# Side-chain swaps in a nanobody against ribosomal protein uL24

The target is bacterial large ribosomal subunit protein uL24.

Target sequence: MKYHIKRGDEVLVISGAEKGKRGKVLQILPAKDRAVVEGLALIKRHTKKSQEHPNGAIIEREGSIHVSNLKRVQKAAPRGKTTRETAAAE

Starting nanobody, numbered sequentially along the chain: QVQLVESGGGLVQAGGSLRLSCAASGFTISTKNTHWYRQAPGKEREWVAAIFGGDGETHYADSVKGRFTISRDNAKNTVYLQMNSLKPEDTAVYYCNVKNYKNGRLISDYWGQGTQVTVSA

Backbone model:
Amino acid sequence: MKYHIKRGDEVLVISGAEKGKRGKVLQILPAKDRAVVEGLALIKRHTKKSQEHPNGAIIEREGSIHVSNLKRVQKAAPRGKTTRETAAAE
Amino acid sequence: QVQLVESGGGLVQAGGSLRLSCAASGFTISTKNTHWYRQAPGKEREWVAAIFGGDGETHYADSVKGRFTISRDNAKNTVYLQMNSLKPEDTAVYYCNVKNYKNGRLISDYWGQGTQVTVSA
């Protein structure tokens, strides 16, 4: 595991254009040190022409964010408590 | 009128398979991003898989990778989740979610009512 985040983690963007936003990691792109995060860094893609879309369609889907801009959001799973208390870490 | 209807849930023995369907009406699903989520009783909703609009790029949570396959039939305006090698921990209500973005903003966030999947030991 070369990165502090993995697919399925919730992350917080700590710098850059998406700073302060959160999302789930959908994919890691190790060749570029980037991650695809749900709902963030949206980019436009023009779909190919088809009978249903003779001029193609424009869709928006997640681009990528450099992993240095991401921090894993850790949800405490406290031992010895009933719920959301801030007791000592495991 | 926008509608998402999940189907295909049920009771299955561990090691078995189910195929869930998410049939969309009122919009074109192939240009939107579709996700499956699941929620077991007393647990937070968990993301399972996604298929992007357009080229159909797919992504999976590590807990289901290699066992589940998300796919789309554009002619039927339907997204599927093929679930193989089911385990008791896959027991949950499975939700179809379709997100649409315009100019970088989430403009549609549709959810189905869910379909129960129960995997017995």

All structures and binding changes here are computational predictions, not measurements.

## Thr28Ile + Tyr101Arg

With Thr28Ile + Tyr101Arg, the binder ends up with far worse predicted binding than the starting design. Binder Thr28 only grazes target His53, whereas Tyr101, in CDR3, rests against target Gly39 and Leu42. The mutant cannot be placed reliably. Lost ring packing is a plausible cause, though the swaps are not separated.

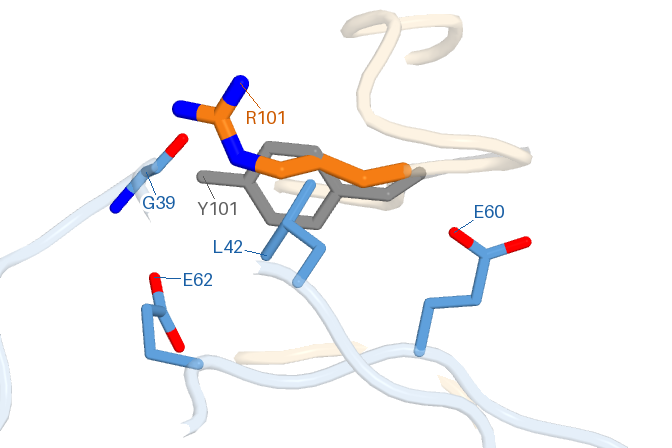
Tyr101Arg is overlaid on the earlier pose, with the old side chain gray, the new one orange, and target Gly39, Leu42, Glu60 and Glu62 blue. In every panel, a dashed line is a polar contact in that particular model; the text follows the consensus of the predictions, so the two can differ.

## Gly53Trp

The Gly53Trp mutant is predicted to bind far worse. Binder Gly53, in CDR2, lies just within reach of target Ile59. Tryptophan may not fit there, or may distort a loop that relies on glycine's flexibility.

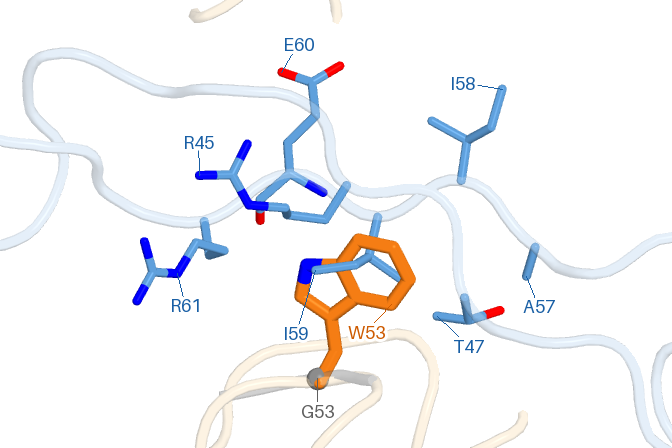
Gly53Trp is overlaid on the earlier pose near target Ile59, Glu60 and Arg61.

## Gly53Gln + Tyr101Lys

Per the model, Gly53Gln + Tyr101Lys probably lowers affinity sharply. Glutamine adds bulk near target Ile59, while lysine puts a flexible, charged chain where a ring meets target Leu42. Either could explain why no convincing complex emerges.

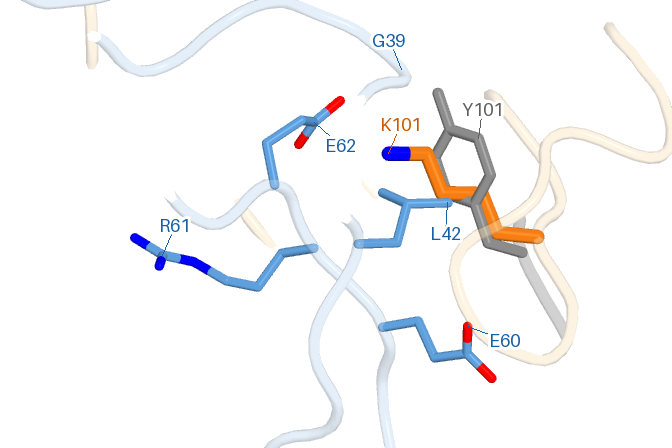
Tyr101Lys is shown in the earlier pose beside target Gly39, Leu42 and Arg61.

## Gly104Ile

As for Gly104Ile, modelled binding ends up far weaker. Binder Gly104 hydrogen-bonds to target Glu60 through its own backbone. Such a bond can still depend on the side chain: branched isoleucine may disfavor the backbone angles it requires.

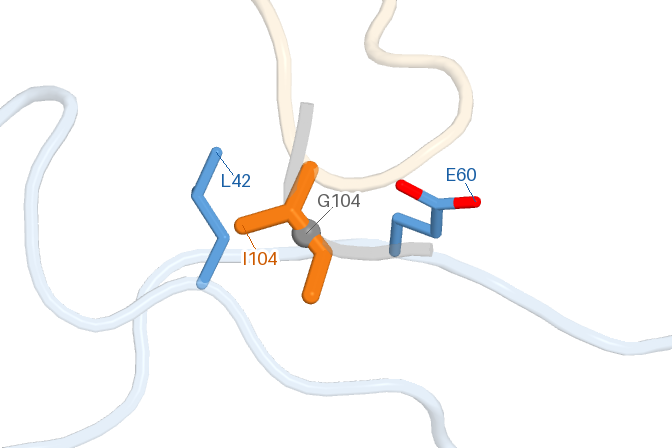
Gly104Ile appears with target Leu42 and Glu60.

## Lys102Tyr + Gly104Asp

The Lys102Tyr + Gly104Asp mutant is expected to bind much worse. Binder Lys102 hardly contacts target Glu60, to which Gly104 is bonded. Aspartate could both strain the loop and repel that glutamate, although the tyrosine may contribute too.

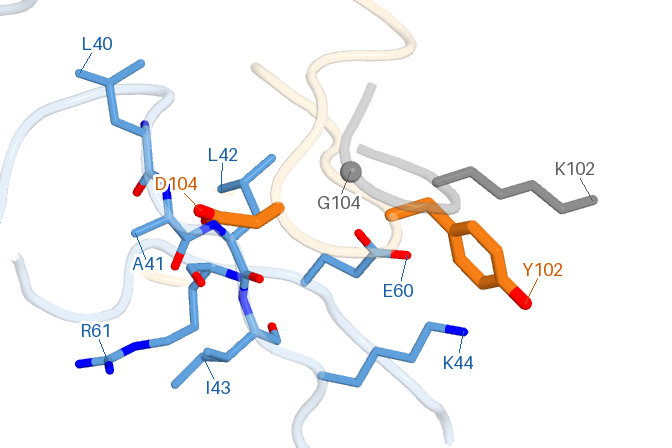
Lys102Tyr + Gly104Asp is overlaid on the earlier pose near target Leu42, Lys44 and Glu60.

## Asn33Leu + Tyr101Lys

Per the model, Asn33Leu + Tyr101Lys probably reduces affinity greatly. Binder Asn33, in CDR1, hydrogen-bonds to the backbone of target Glu60. Leucine is similar in size, but its side chain cannot make that bond. Any cost is mixed with that of losing the binder's Tyr101 ring.

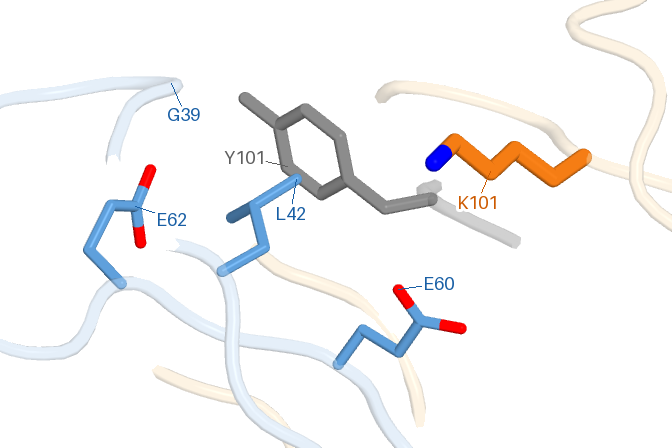
Tyr101Lys is set in the earlier pose with target Gly39, Leu42, Glu60 and Glu62.

## Tyr101Met

With Tyr101Met alone, predicted binding ends up far worse. This isolates the position, and even an uncharged, hydrophobic replacement fails. The target surface at Gly39 and Leu42 seems to suit a flat, rigid ring better than a flexible chain.

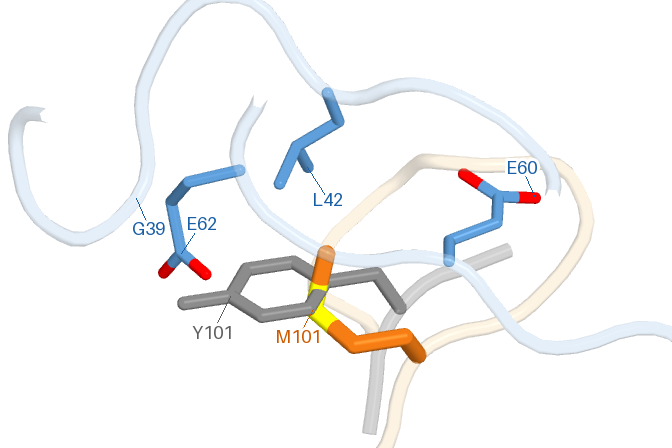
Tyr101Met is overlaid on the earlier pose beside target Gly39 and Leu42.

## Phe52Tyr + Asn103Gly

The Phe52Tyr + Asn103Gly mutant binds worse in the model, though less drastically than the preceding mutants. Binder Phe52 nestles against target Leu26, Val36, Arg61 and Glu62. Binder Asn103 hydrogen-bonds to target Lys44 and, through its backbone, to Glu60. The added hydroxyl may fit poorly, or the missing amide may matter.

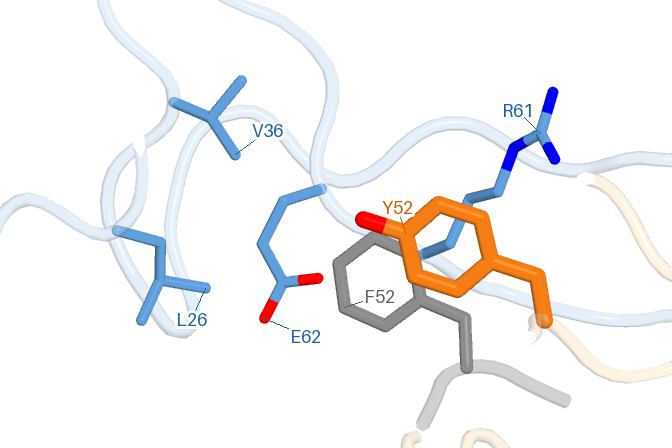
Phe52Tyr appears among target Leu26, Val36, Arg61 and Glu62.

## Glu57Ala

Per the model, Glu57Ala probably lowers affinity steeply. Binder Glu57, in CDR2, forms a salt bridge with target Arg61. Alanine has neither the charge nor the reach, which suggests that this pairing helps hold the loop on the target.

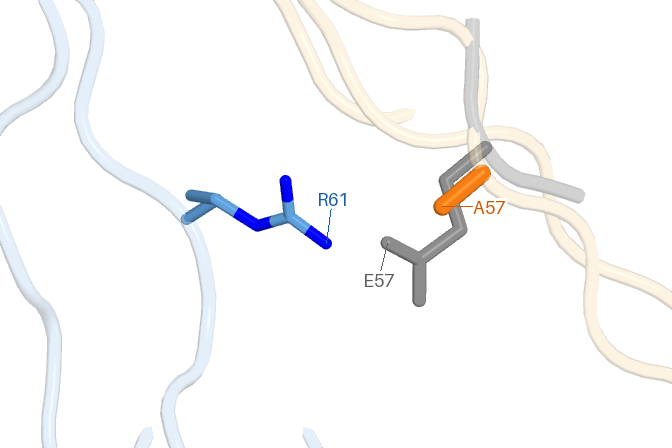
Glu57Ala appears with target Arg61.

## His59Thr

As for His59Thr, the binder ends up with better predicted binding. Binder His59, in CDR2, leans on target Leu26 and Gln27. The smaller threonine keeps the Leu26 packing and adds a hydrogen bond to that residue's backbone. This plausibly outweighs the packing lost against target Gln27 and between binder Phe52 and target Glu62. The mutant replaces the starting design as the running best.

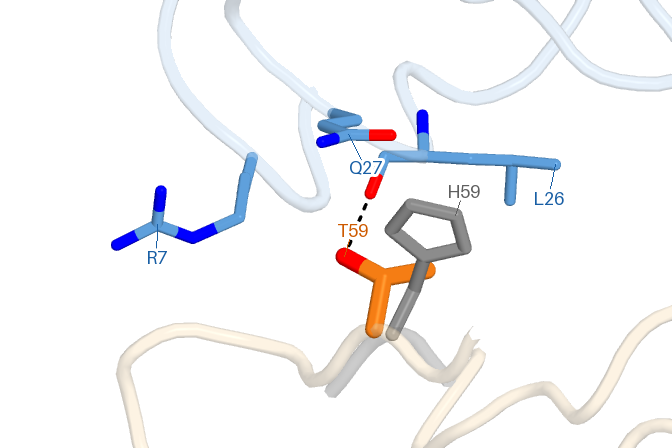
His59Thr appears with target Arg7, Leu26 and Gln27.

## Thr28Ser

The Thr28Ser mutant is predicted to bind about as well as the running best. Binder Thr28 has no consistent partner in that design. Serine hydrogen-bonds to target Glu52, and binder Glu57 gains a salt bridge with target Arg45. These contacts bring no clear benefit, perhaps because water competes for them, and the swap is not kept.

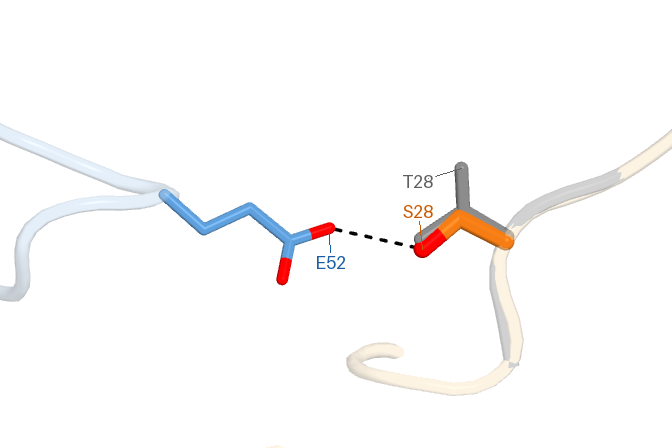
Thr28Ser is shown by target Glu52, with the old binder overlaid on the new pose.

## Asn33Glu + Tyr101Lys

Per the model, Asn33Glu + Tyr101Lys probably weakens binding severely. Glutamate puts a negative charge where the binder's amide bonds to the backbone of target Glu60. Lysine removes the ring that now lies against target Gly39, Leu42 and Glu60. Both changes could hurt.

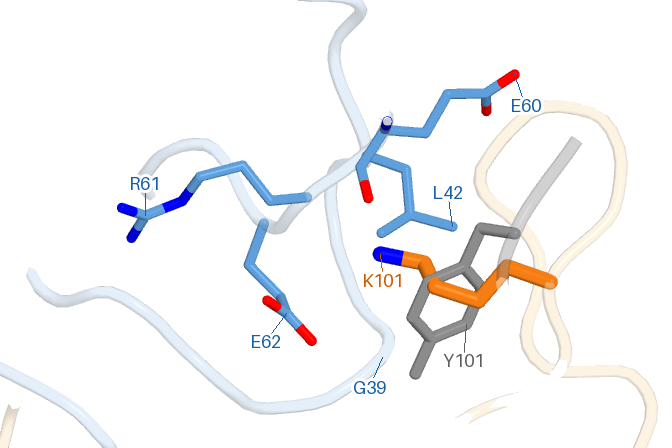
Tyr101Lys is overlaid on the earlier pose near target Gly39, Leu42 and Glu60.

## Phe52Ala

With Phe52Ala, computed binding ends up far worse. In the running best, Phe52 presses against target Leu26 and Arg61. Alanine's methyl group probably leaves a gap, suggesting that this position needs nonpolar bulk.

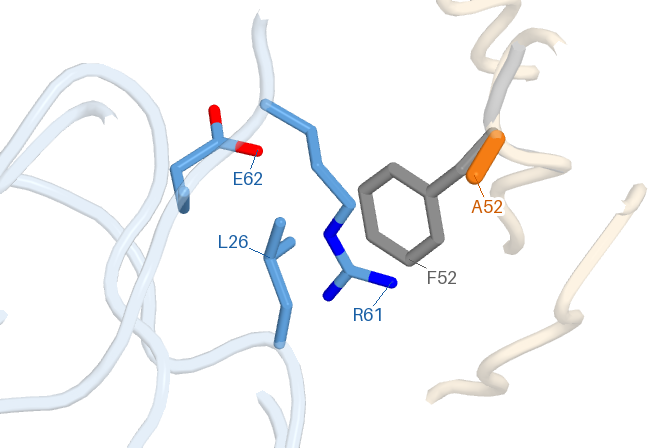
Phe52Ala is set in the earlier pose with target Leu26, Arg61 and Glu62.

## Gly54Ser + Lys99Arg

The Gly54Ser + Lys99Arg mutant is predicted to bind much worse. Binder Gly54 only brushes target Thr47 and Ile59, while Lys99, in CDR3, lies against target Glu38 in a salt bridge. Arginine keeps the charge, but its broader tip may not fit. Alternatively, serine may disturb CDR2.

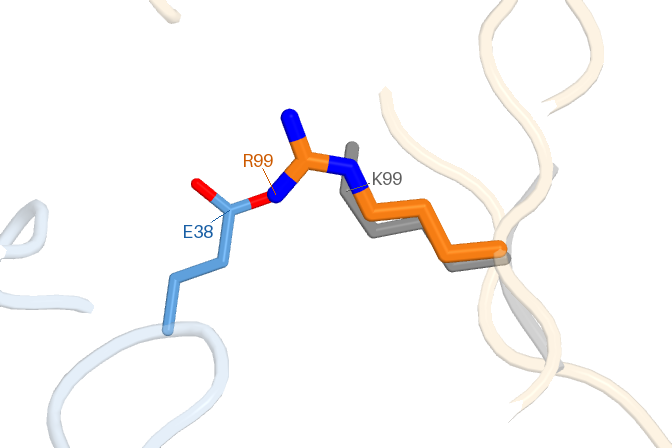
Lys99Arg is overlaid on the earlier pose beside target Glu38.

## Lys99Arg + Gly104Asp

Per the model, Lys99Arg + Gly104Asp probably cuts affinity heavily. The swaps alter binder residues bonded to target Glu38 and Glu60, and no dependable arrangement emerges. Each has already appeared in a poor pair, but neither alone, so their shares remain unknown.

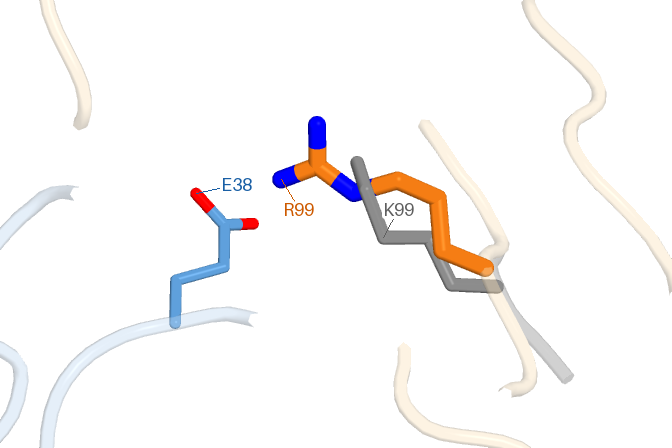
Lys99Arg is shown in the earlier pose with target Glu38.

## Glu57Ser + Arg105Asn

As for Glu57Ser + Arg105Asn, predicted binding ends up far weaker. In the running best, Glu57 hydrogen-bonds to target Gln27 and pairs with Arg61, whereas binder Arg105 merely skims target Leu42. Losing the acid is the likelier cause, given Glu57Ala.

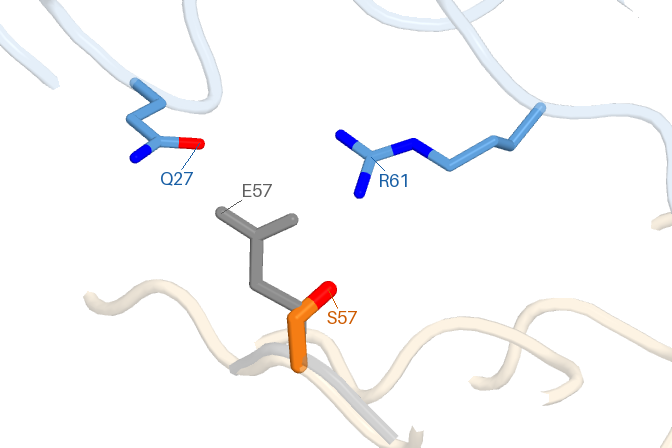
Glu57Ser is overlaid on the earlier pose with target Gln27 and Arg61.

## Phe52Met + Thr59Arg

The Phe52Met + Thr59Arg mutant is predicted to bind far better and becomes the running best. Binder Met52 keeps the packing against target Arg61 but not Leu26. Binder Arg59 also leaves target Leu26 and instead hydrogen-bonds to the backbone of Glu62, despite lying near the like-charged target Arg61.

The binder shifts on the target. Its Asp55 gains a salt bridge with target Arg61, while framework Trp47 settles against target Gln27 and framework Tyr60 bonds to that glutamine through its own backbone. Binder Asp55 and Glu57 may offset the repulsion between the arginines, and flexible methionine may accommodate the shift. Neither swap can be credited alone.

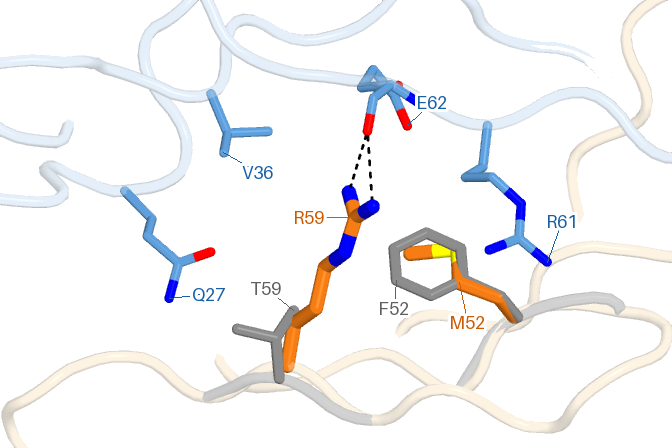
Phe52Met + Thr59Arg appears with target Gln27, Val36, Arg61 and Glu62, with the old binder overlaid on the new pose.

## Asp55Tyr + Tyr101Leu

Per the model, Asp55Tyr + Tyr101Leu probably lowers affinity greatly. Replacing binder Asp55 removes the new salt bridge with target Arg61. Binder Tyr101 now hydrogen-bonds to target Glu62 besides covering Gly39, Leu42 and Glu60, and leucine offers neither ring nor hydroxyl. Either loss could be responsible, and neither swap is kept.

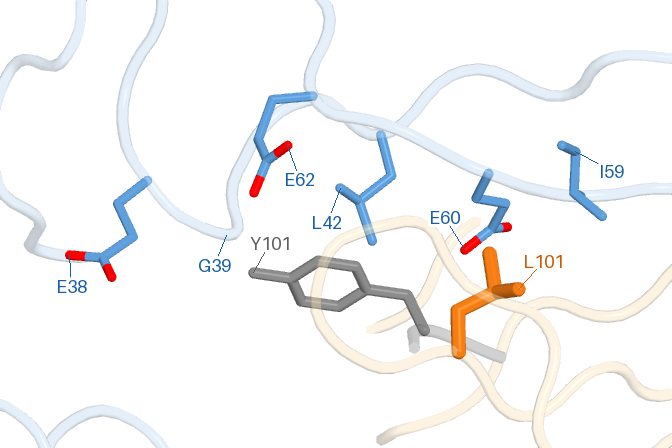
Tyr101Leu appears near target Gly39, Leu42, Glu60 and Glu62.

## The final design and what the target wants

The overall best carries Phe52Met + His59Arg relative to the start. It is predicted to bind far better, with moderate confidence in the modelled interface.

Final sequence: QVQLVESGGGLVQAGGSLRLSCAASGFTISTKNTHWYRQAPGKEREWVAAIMGGDGETRYADSVKGRFTISRDNAKNTVYLQMNSLKPEDTAVYYCNVKNYKNGRLISDYWGQGTQVTVSA

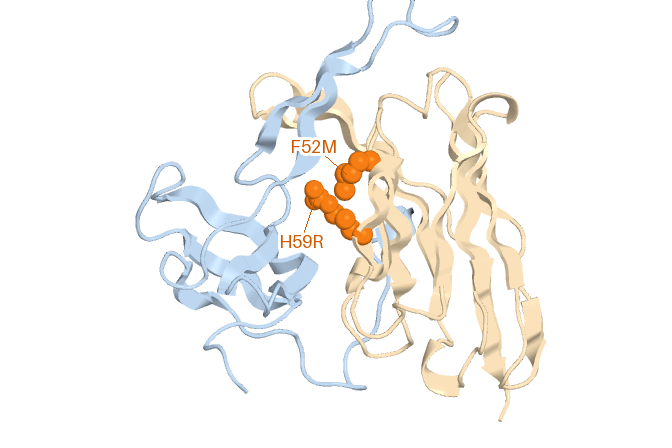
The final complex shows the target in pale blue and the binder in pale orange, with the changed side chains as orange spheres.

The predictions favor a binder that grips the target strand from Ile59 to Glu62. Binder Asn33 supplies an amide to the backbone of target Glu60, and the backbones of binder Asn103 and Gly104 bond to the same residue. Around target Arg61, the favored binder has acids at 55 and 57 and a sizeable nonpolar side chain at 52. Binder position 59 does better with a side chain that bonds to the target backbone, best as arginine together with Met52.

In CDR3, the predictions favor keeping Tyr101 against target Gly39 and Leu42 and, on less direct evidence, Lys99 opposite target Glu38. They argue against adding bulk at binder Gly53 or Gly104, shrinking position 52 to alanine, removing the charge at 57, or trading the Tyr101 ring for a nonaromatic chain.